Interviewer: The target is an N-acetyltransferase from a Flavobacteriales bacterium: MSDLSRIPMVNDTSSRQFEMEVDGRMAKVEYELNGTKMFLTHAKVPKSLAGKGVGAEIVERVFTFIEENNLKLVPMCSFVTAHLRKHPEWKRIVEKGVEV

The starting nanobody, numbered sequentially along its chain, is: QVQLQESGGGLVQAGGSLRLSCAASGSTSSIKGMGWYRQAPGKEREFVAGIYRTGIKAYADSVKGRFTISRDNDTVYLQMNSLKPEDTAVYYCAAILGLDLLEAGDMDYWGQGTQVTVSS

Predicted structure:
Amino acid sequence: MSDLSRIPMVNDTSSRQFEMEVDGRMAKVEYELNGTKMFLTHAKVPKSLAGKGVGAEIVERVFTFIEENNLKLVPMCSFVTAHLRKHPEWKRIVEKGVEV
Amino acid sequence: QVQLQESGGGLVQAGGSLRLSCAASGSTSSIKGMGWYRQAPGKEREFVAGIYRTGIKAYADSVKGRFTISRDNDTVYLQMNSLKPEDTAVYYCAAILGLDLLEAGDMDYWGQGTQVTVSS
Repeated sequence: MSDLSRIPMVNDTSSRQFEMEVDGRMAKVEYELNGTKMFLTHAKVPKSLAGKGVGAEIVERVFTFIEENNLKLVPMCSFVTAHLRKHPEWKRIVEKGVEV
Repeated sequence: QVQLQESGGGLVQAGGSLRLSCAASGSTSSIKGMGWYRQAPGKEREFVAGIYRTGIKAYADSVKGRFTISRDNDTVYLQMNSLKPEDTAVYYCAAILGLDLLEAGDMDYWGQGTQVTVSS
């Protein structure tokens, strides 16, 4: 199992995206922030990183960021909604009224 | 330029059902989601239900479990069951260019409104 725990995630606020560089490739989660709502609009995980858990790892870290910063999640892409369905404990951070 | 055409409003007894439709036409590729707002006399317009292009749905607490939003291409439907007199309002379809269905405003597209009247 790859030890992704040593790879940092960067929040690039000027580009409004979270980034993880793994094996020279960039995984990204793009967002928009409106008040306390963080809309996760796109997730881009390079195909060369498929099967290495990078997608799940970056989403978990983004969800942790949302919770620690007292924000609410609005999932706008299928990658994020798939993760929420697999890990329904994270539905606690989803904006009130939004169904996943 | 997006045009919205609502239909399906009317008069119904409490406990009854209605189905609203809203068809979007024109330059619809920029629409991020569609939904319904309502305004009763003397009240501010309020969010009812919406559906993003991704299929994610949102509902106001007052209608959860009674109303169901669905979408077929550029047409959205609102199935309203177990209607109550307090559901009486003009219902407006909205097509949202921004990301927040719950905060539609001047920069979004709006239908003409369709009256829903629920008698006791």

Designer: Every structure and outcome here comes from computer prediction, with nothing measured in an assay.

Interviewer: What does the first round's edit, Asp100Phe in the binder's CDR3, do?

Designer: It is expected to reduce affinity greatly. Asp100 forms a salt bridge with the target's Lys37 and rests against its Phe39. Phenylalanine is bulkier and cannot pair with a positive charge, which may be why the variant has no reliable pose.

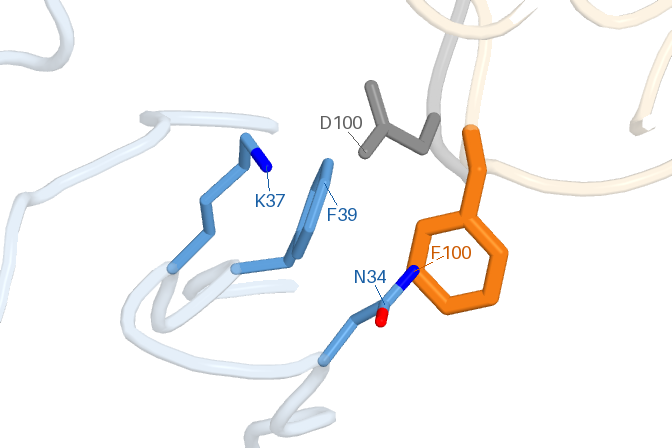
Asp100Phe near Asn34, Lys37 and Phe39, with the old side chain gray, the new one orange and target residues blue. Here and below, any dashes link polar atoms that lie close in one sampled model; the discussion ignores those that don't recur across predictions.

Interviewer: And Tyr52Lys, in CDR2?

Designer: Affinity is expected to fall sharply, and no dependable complex emerges. Tyr52 lies against the target's Met76, and a flexible, charged lysine is probably a poor replacement for a ring beside that nonpolar side chain.

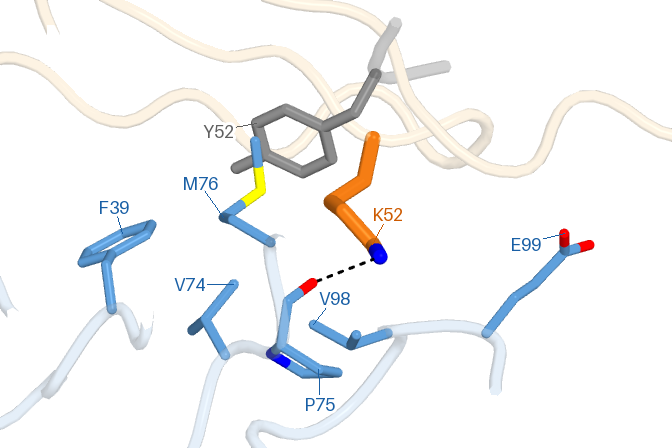
Tyr52Lys with the target's Phe39, Val74, Met76 and nearby residues.

Interviewer: What about Lys57Arg, also in CDR2?

Designer: Expected affinity stays about the same, so the starting design remains the running best. Both residues make a backbone-to-backbone hydrogen bond with the target's Glu99. Arginine adds a salt bridge to it, but such pairs often gain little when water competes for the charges.

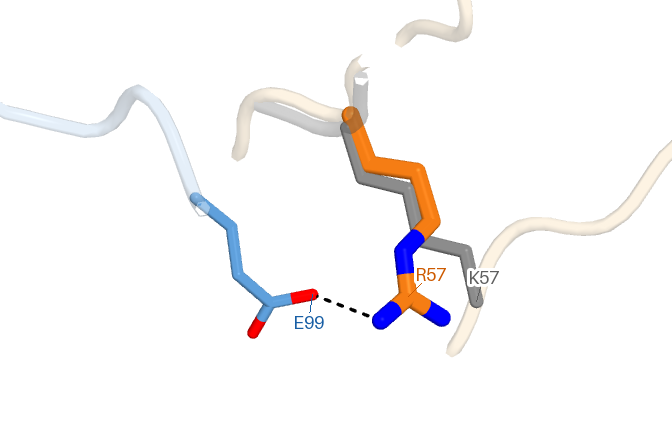
Lys57Arg beside the target's Glu99.

Interviewer: How does Ile56Tyr + Lys57His + Tyr59Asn fare?

Designer: This CDR2 combination is expected to reduce affinity severely. Originally, Ile56 touches the target's helical Thr81, Lys57 bonds to its Glu99, and Tyr59 lies on Glu99 while bonding backbone to backbone with Gly97. The variant cannot be placed with confidence, and no single edit can be blamed.

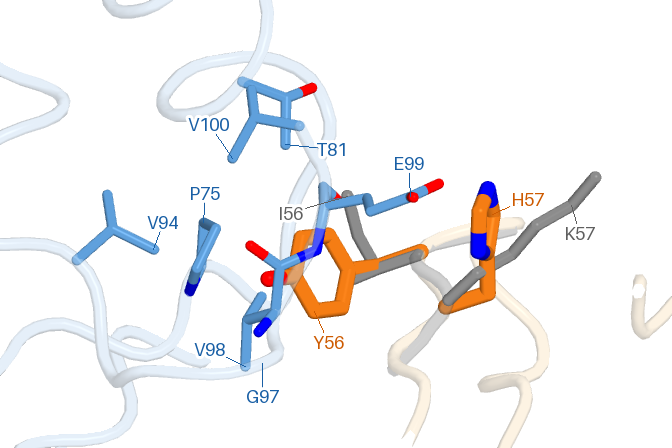
Ile56Tyr and Lys57His laid onto the earlier design's pose, near the target's Pro75, Thr81 and Glu99.

Interviewer: Next comes Tyr52Asp + Thr54Ser + Leu99Met.

Designer: A large loss of affinity is expected, with no trustworthy pose. The binder's Tyr52 covers the target's Met76, which Thr54 only grazes, while Leu99 in CDR3 sits on the target's strand residues Glu32, Phe39 and Thr41. A charge at 52 is again a suspect, though the edits are not separated.

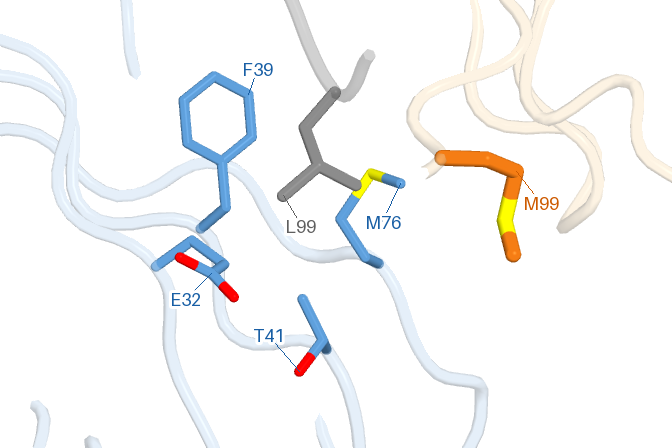
Leu99Met laid onto the earlier design's pose, with the target's Glu32, Phe39, Thr41 and Met76.

Interviewer: What happens with Tyr52Trp + Tyr59His + Leu99Phe?

Designer: Together they are expected to enhance affinity greatly, and this becomes the running best. Trp52 reaches the target's Phe39 and Val74 as well as Met76. His59 keeps the backbone bond to Gly97 and now hydrogen bonds to Glu99. Phe99 covers the same three residues as leucine. Elsewhere, the binder's Asp100 gains contact with the target's Asn34, and Leu102 with its Lys37 and Glu95. A broader ring plausibly suits the nonpolar patch, but the credit belongs to the set.

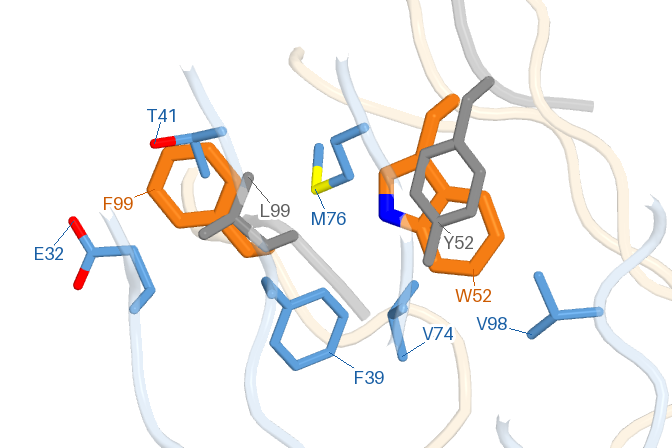
Leu99Phe and Tyr52Trp with the target's Glu32, Phe39, Thr41, Val74, Met76 and Val98.

Interviewer: On that design, what does Asp100Pro do?

Designer: It is expected to reduce affinity drastically, leaving no credible pose. Asp100 now hydrogen bonds to the target's Asn34 besides pairing with Lys37. Proline can do neither and constrains the backbone. As with phenylalanine, the missing carboxylate is a likely cause.

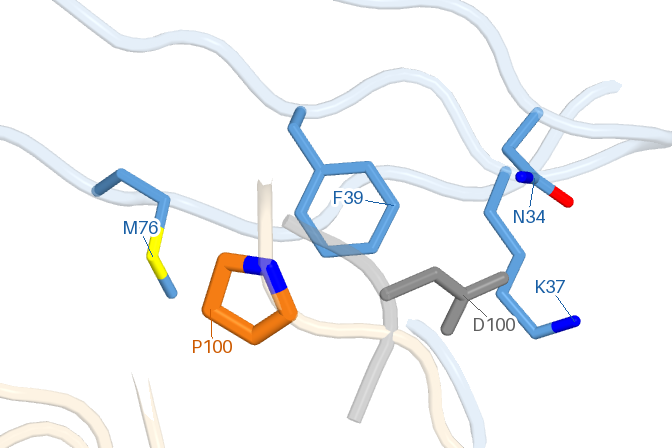
Asp100Pro with the target's Asn34, Lys37, Phe39 and Met76.

Interviewer: And Thr54Val, in CDR2?

Designer: This edit is expected to enhance affinity and joins the running best. Threonine hardly reaches the target's Met76, whereas valine settles against it. The two are similar in shape, so replacing a hydroxyl with a methyl probably gives methionine a more compatible neighbour.

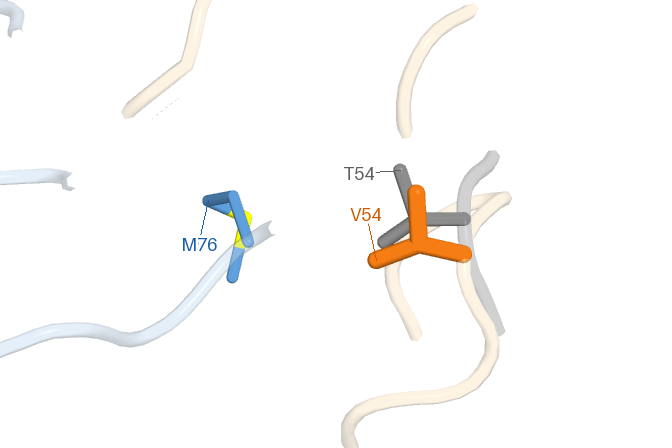
Thr54Val beside the target's Met76.

Interviewer: What about Glu103Trp, in CDR3?

Designer: Lower affinity is expected, so Glu103 stays. It supplies a second salt bridge to the target's Lys37. Tryptophan gives that up and only brushes Asn34, so its large surface seems to earn little here.

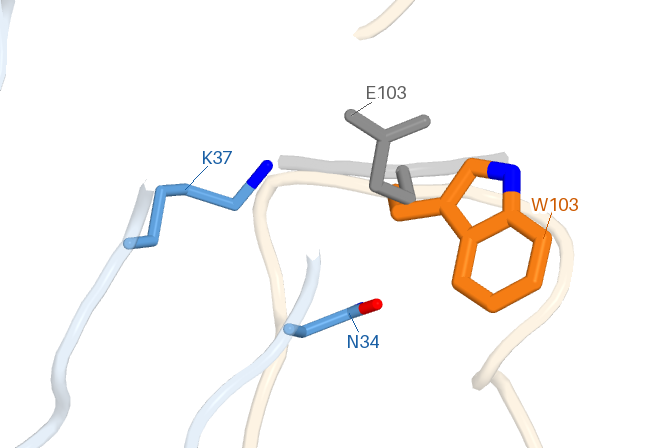
Glu103Trp near the target's Asn34 and Lys37.

Interviewer: Does His59Gln make a difference?

Designer: Predicted affinity is essentially unchanged, and His59 is retained. Glutamine preserves the backbone bond to the target's Gly97 and the hydrogen bond to its Glu99, while the binder's Lys57 gains some packing on Glu99. Either polar side chain appears able to do this job.

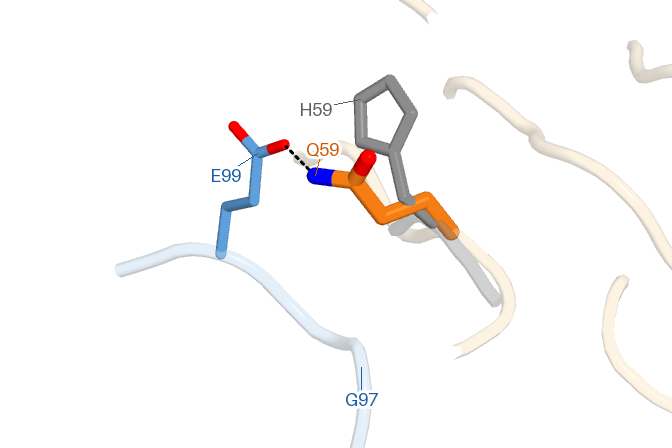
His59Gln with the target's Gly97 and Glu99.

Interviewer: How about its neighbour, with Ala58Tyr?

Designer: That is expected to reduce affinity steeply, and the pose becomes uncertain. Ala58 fits against the target's Val98, between two binder residues that bond to the target's backbone. With the chains so close, there is probably no room for a ring.

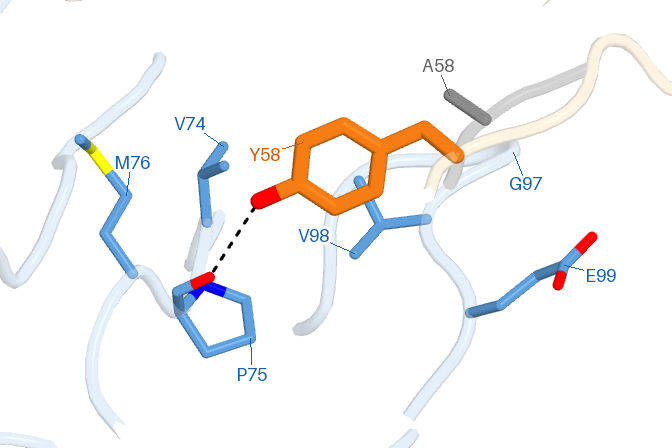
Ala58Tyr with the target's Val74, Pro75, Met76, Gly97, Val98 and Glu99.

Interviewer: What comes of Ile96Ser, in the binder's CDR3?

Designer: It is expected to enhance affinity and is carried forward. Neither isoleucine nor serine touches the target consistently, so the contacts don't explain the gain. An effect on the loop's shape is only a guess.

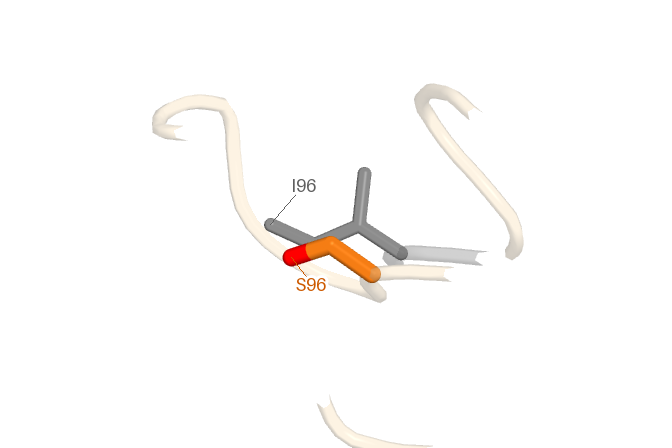
Ile96Ser, with no target residue close enough to be drawn.

Interviewer: And the reversal Phe99Leu?

Designer: Expected affinity holds about level, and the running best keeps Phe99. Phenylalanine now touches the target's Glu32, Phe39, Thr41 and Met76, while leucine reaches only the first two. The extra coverage seems dispensable, which cautions against crediting this ring for the earlier three-edit gain.

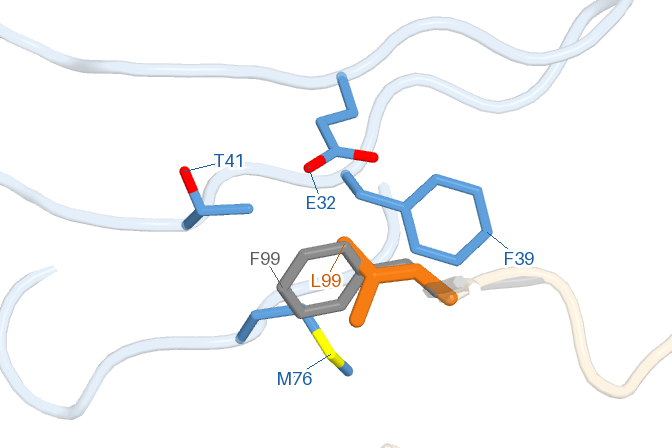
Phe99Leu with the target's Glu32, Phe39, Thr41 and Met76.

Interviewer: What does Ile56Leu + Lys57Ser + Leu102Asn give?

Designer: The set is expected to reduce affinity greatly. Ile56 by now rests on the target's Met76, and leucine extends that to Pro75 and Val98. Ser57 keeps the backbone bond to the target's Glu99 and adds another hydrogen bond. In CDR3, however, Asn102 only skims the target's Lys37 and Glu95, where leucine sits firmly. That lost packing may outweigh the new contacts, though losing lysine's charge could also matter.

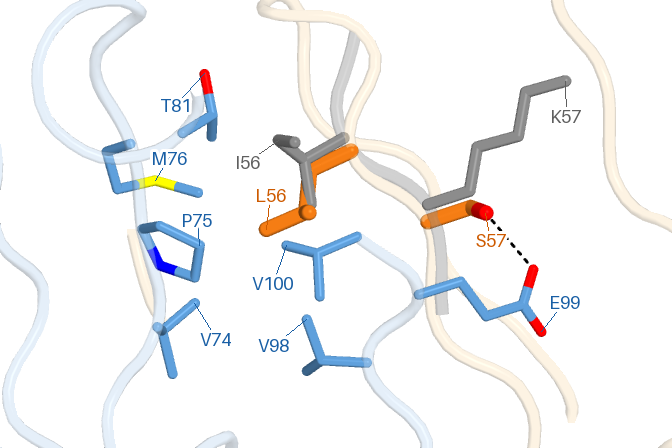
Ile56Leu and Lys57Ser near the target's Pro75, Met76, Val98 and Glu99.

Interviewer: And Ile56Leu + Ala58Phe + Phe99Leu?

Designer: A major drop in affinity is expected, with no convincing pose to show what becomes of their contacts around the target's Met76, Val98 and Phe39. Phe99Leu alone is neutral, and Leu56 still allows a pose in the previous round. Suspicion therefore falls on Ala58Phe, which echoes tyrosine there, although it is not isolated.

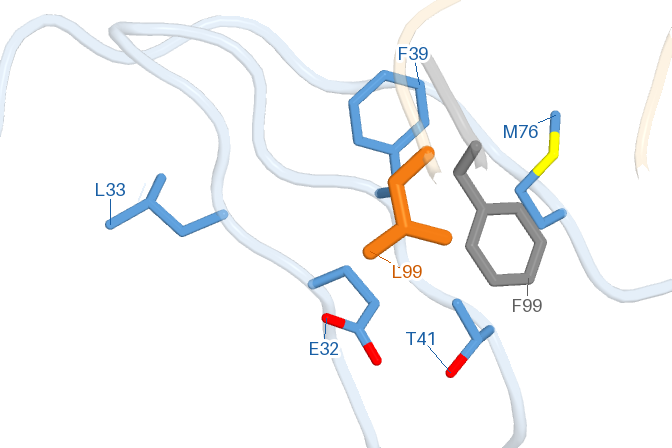
Phe99Leu laid onto the earlier design's pose, with the target's Glu32, Leu33, Phe39, Thr41 and Met76.

Interviewer: How does Ile56Asn + Phe99Tyr + Glu103Asp turn out?

Designer: These edits are expected to reduce affinity. Asn56 trades packing on the target's Met76 for a hydrogen bond to the backbone of Pro75, and Tyr99 keeps phenylalanine's contacts. The shorter Asp103 loses the salt bridge to the target's Lys37. That fits the tryptophan result at 103, but the other edits may contribute.

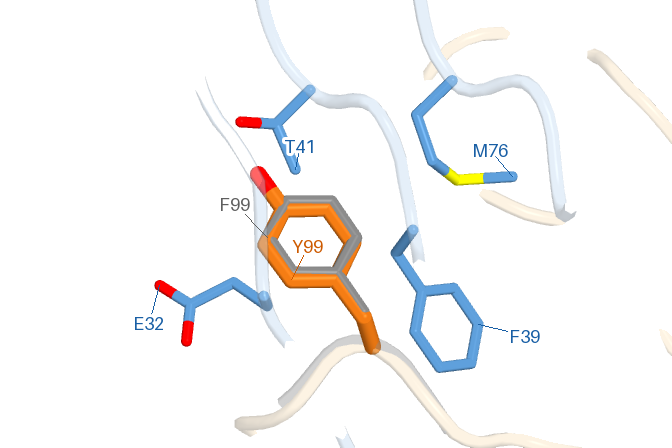
Phe99Tyr with the target's Glu32, Phe39, Thr41 and Met76.

Interviewer: What about Ile56Val?

Designer: No appreciable change in affinity is expected, so Ile56 stays. Valine also lies against the target's Met76, suggesting that either branched nonpolar residue is enough.

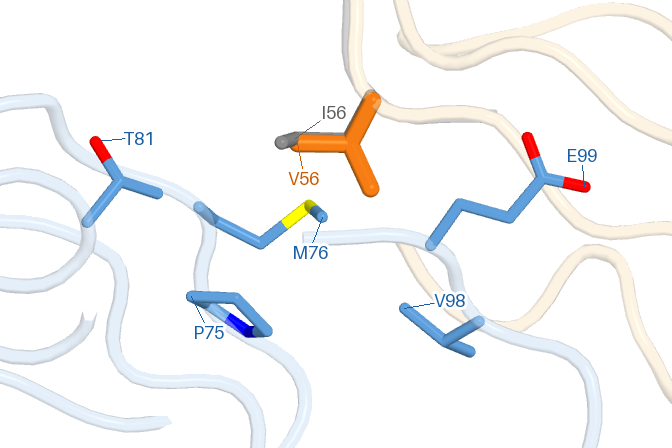
Ile56Val with the target's Pro75, Met76, Thr81, Val98 and Glu99.

Interviewer: Which design is best overall?

Designer: The one carrying Tyr52Trp + Thr54Val + Tyr59His + Ile96Ser + Leu99Phe. It has a confidently modelled interface and is expected to enhance affinity greatly over the start. Its sequence is: QVQLQESGGGLVQAGGSLRLSCAASGSTSSIKGMGWYRQAPGKEREFVAGIWRVGIKAHADSVKGRFTISRDNDTVYLQMNSLKPEDTAVYYCAASLGFDLLEAGDMDYWGQGTQVTVSS

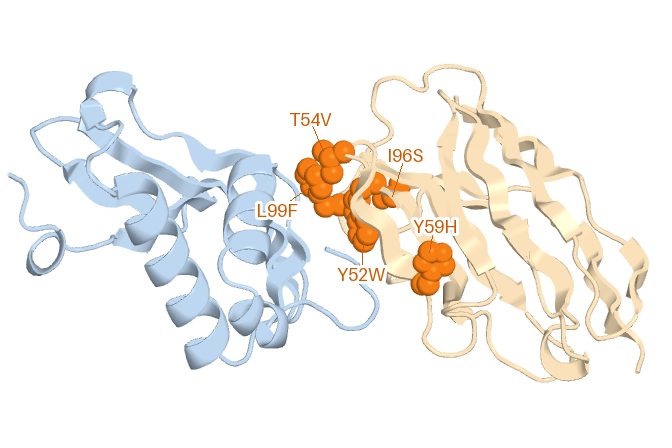
The whole final complex, target pale blue and binder pale orange, with side chains that differ from the start as orange spheres.

Interviewer: So what does this target want from a binder?

Designer: The predictions favor nonpolar cover for the target's Met76 and Val74, using tryptophan at binder position 52, valine at 54 and isoleucine or valine at 56. The target's Phe39 and its strand neighbours accept phenylalanine or leucine at 99.

Along the target's Lys96 to Glu99, they favor backbone pairing from binder positions 57 and 59, with lysine or arginine at 57, histidine or glutamine at 59, and a small alanine between them. The framework's Asp61 pairs with the target's Lys96 in the models, though it is never varied.

Around the target's Lys37, they favor two acids, Asp100 and Glu103, with Leu102 packed alongside, although the evidence for that leucine comes from a combined edit. The binder's Asp100 and the unvaried Asp106 also hydrogen bond to the target's Asn34. Serine is preferred over isoleucine at binder position 96, for reasons the contacts leave open.

The changes to avoid, by these predictions, are a charge at 52, a bulky ring at 58 and the loss of either salt bridge to the target's Lys37.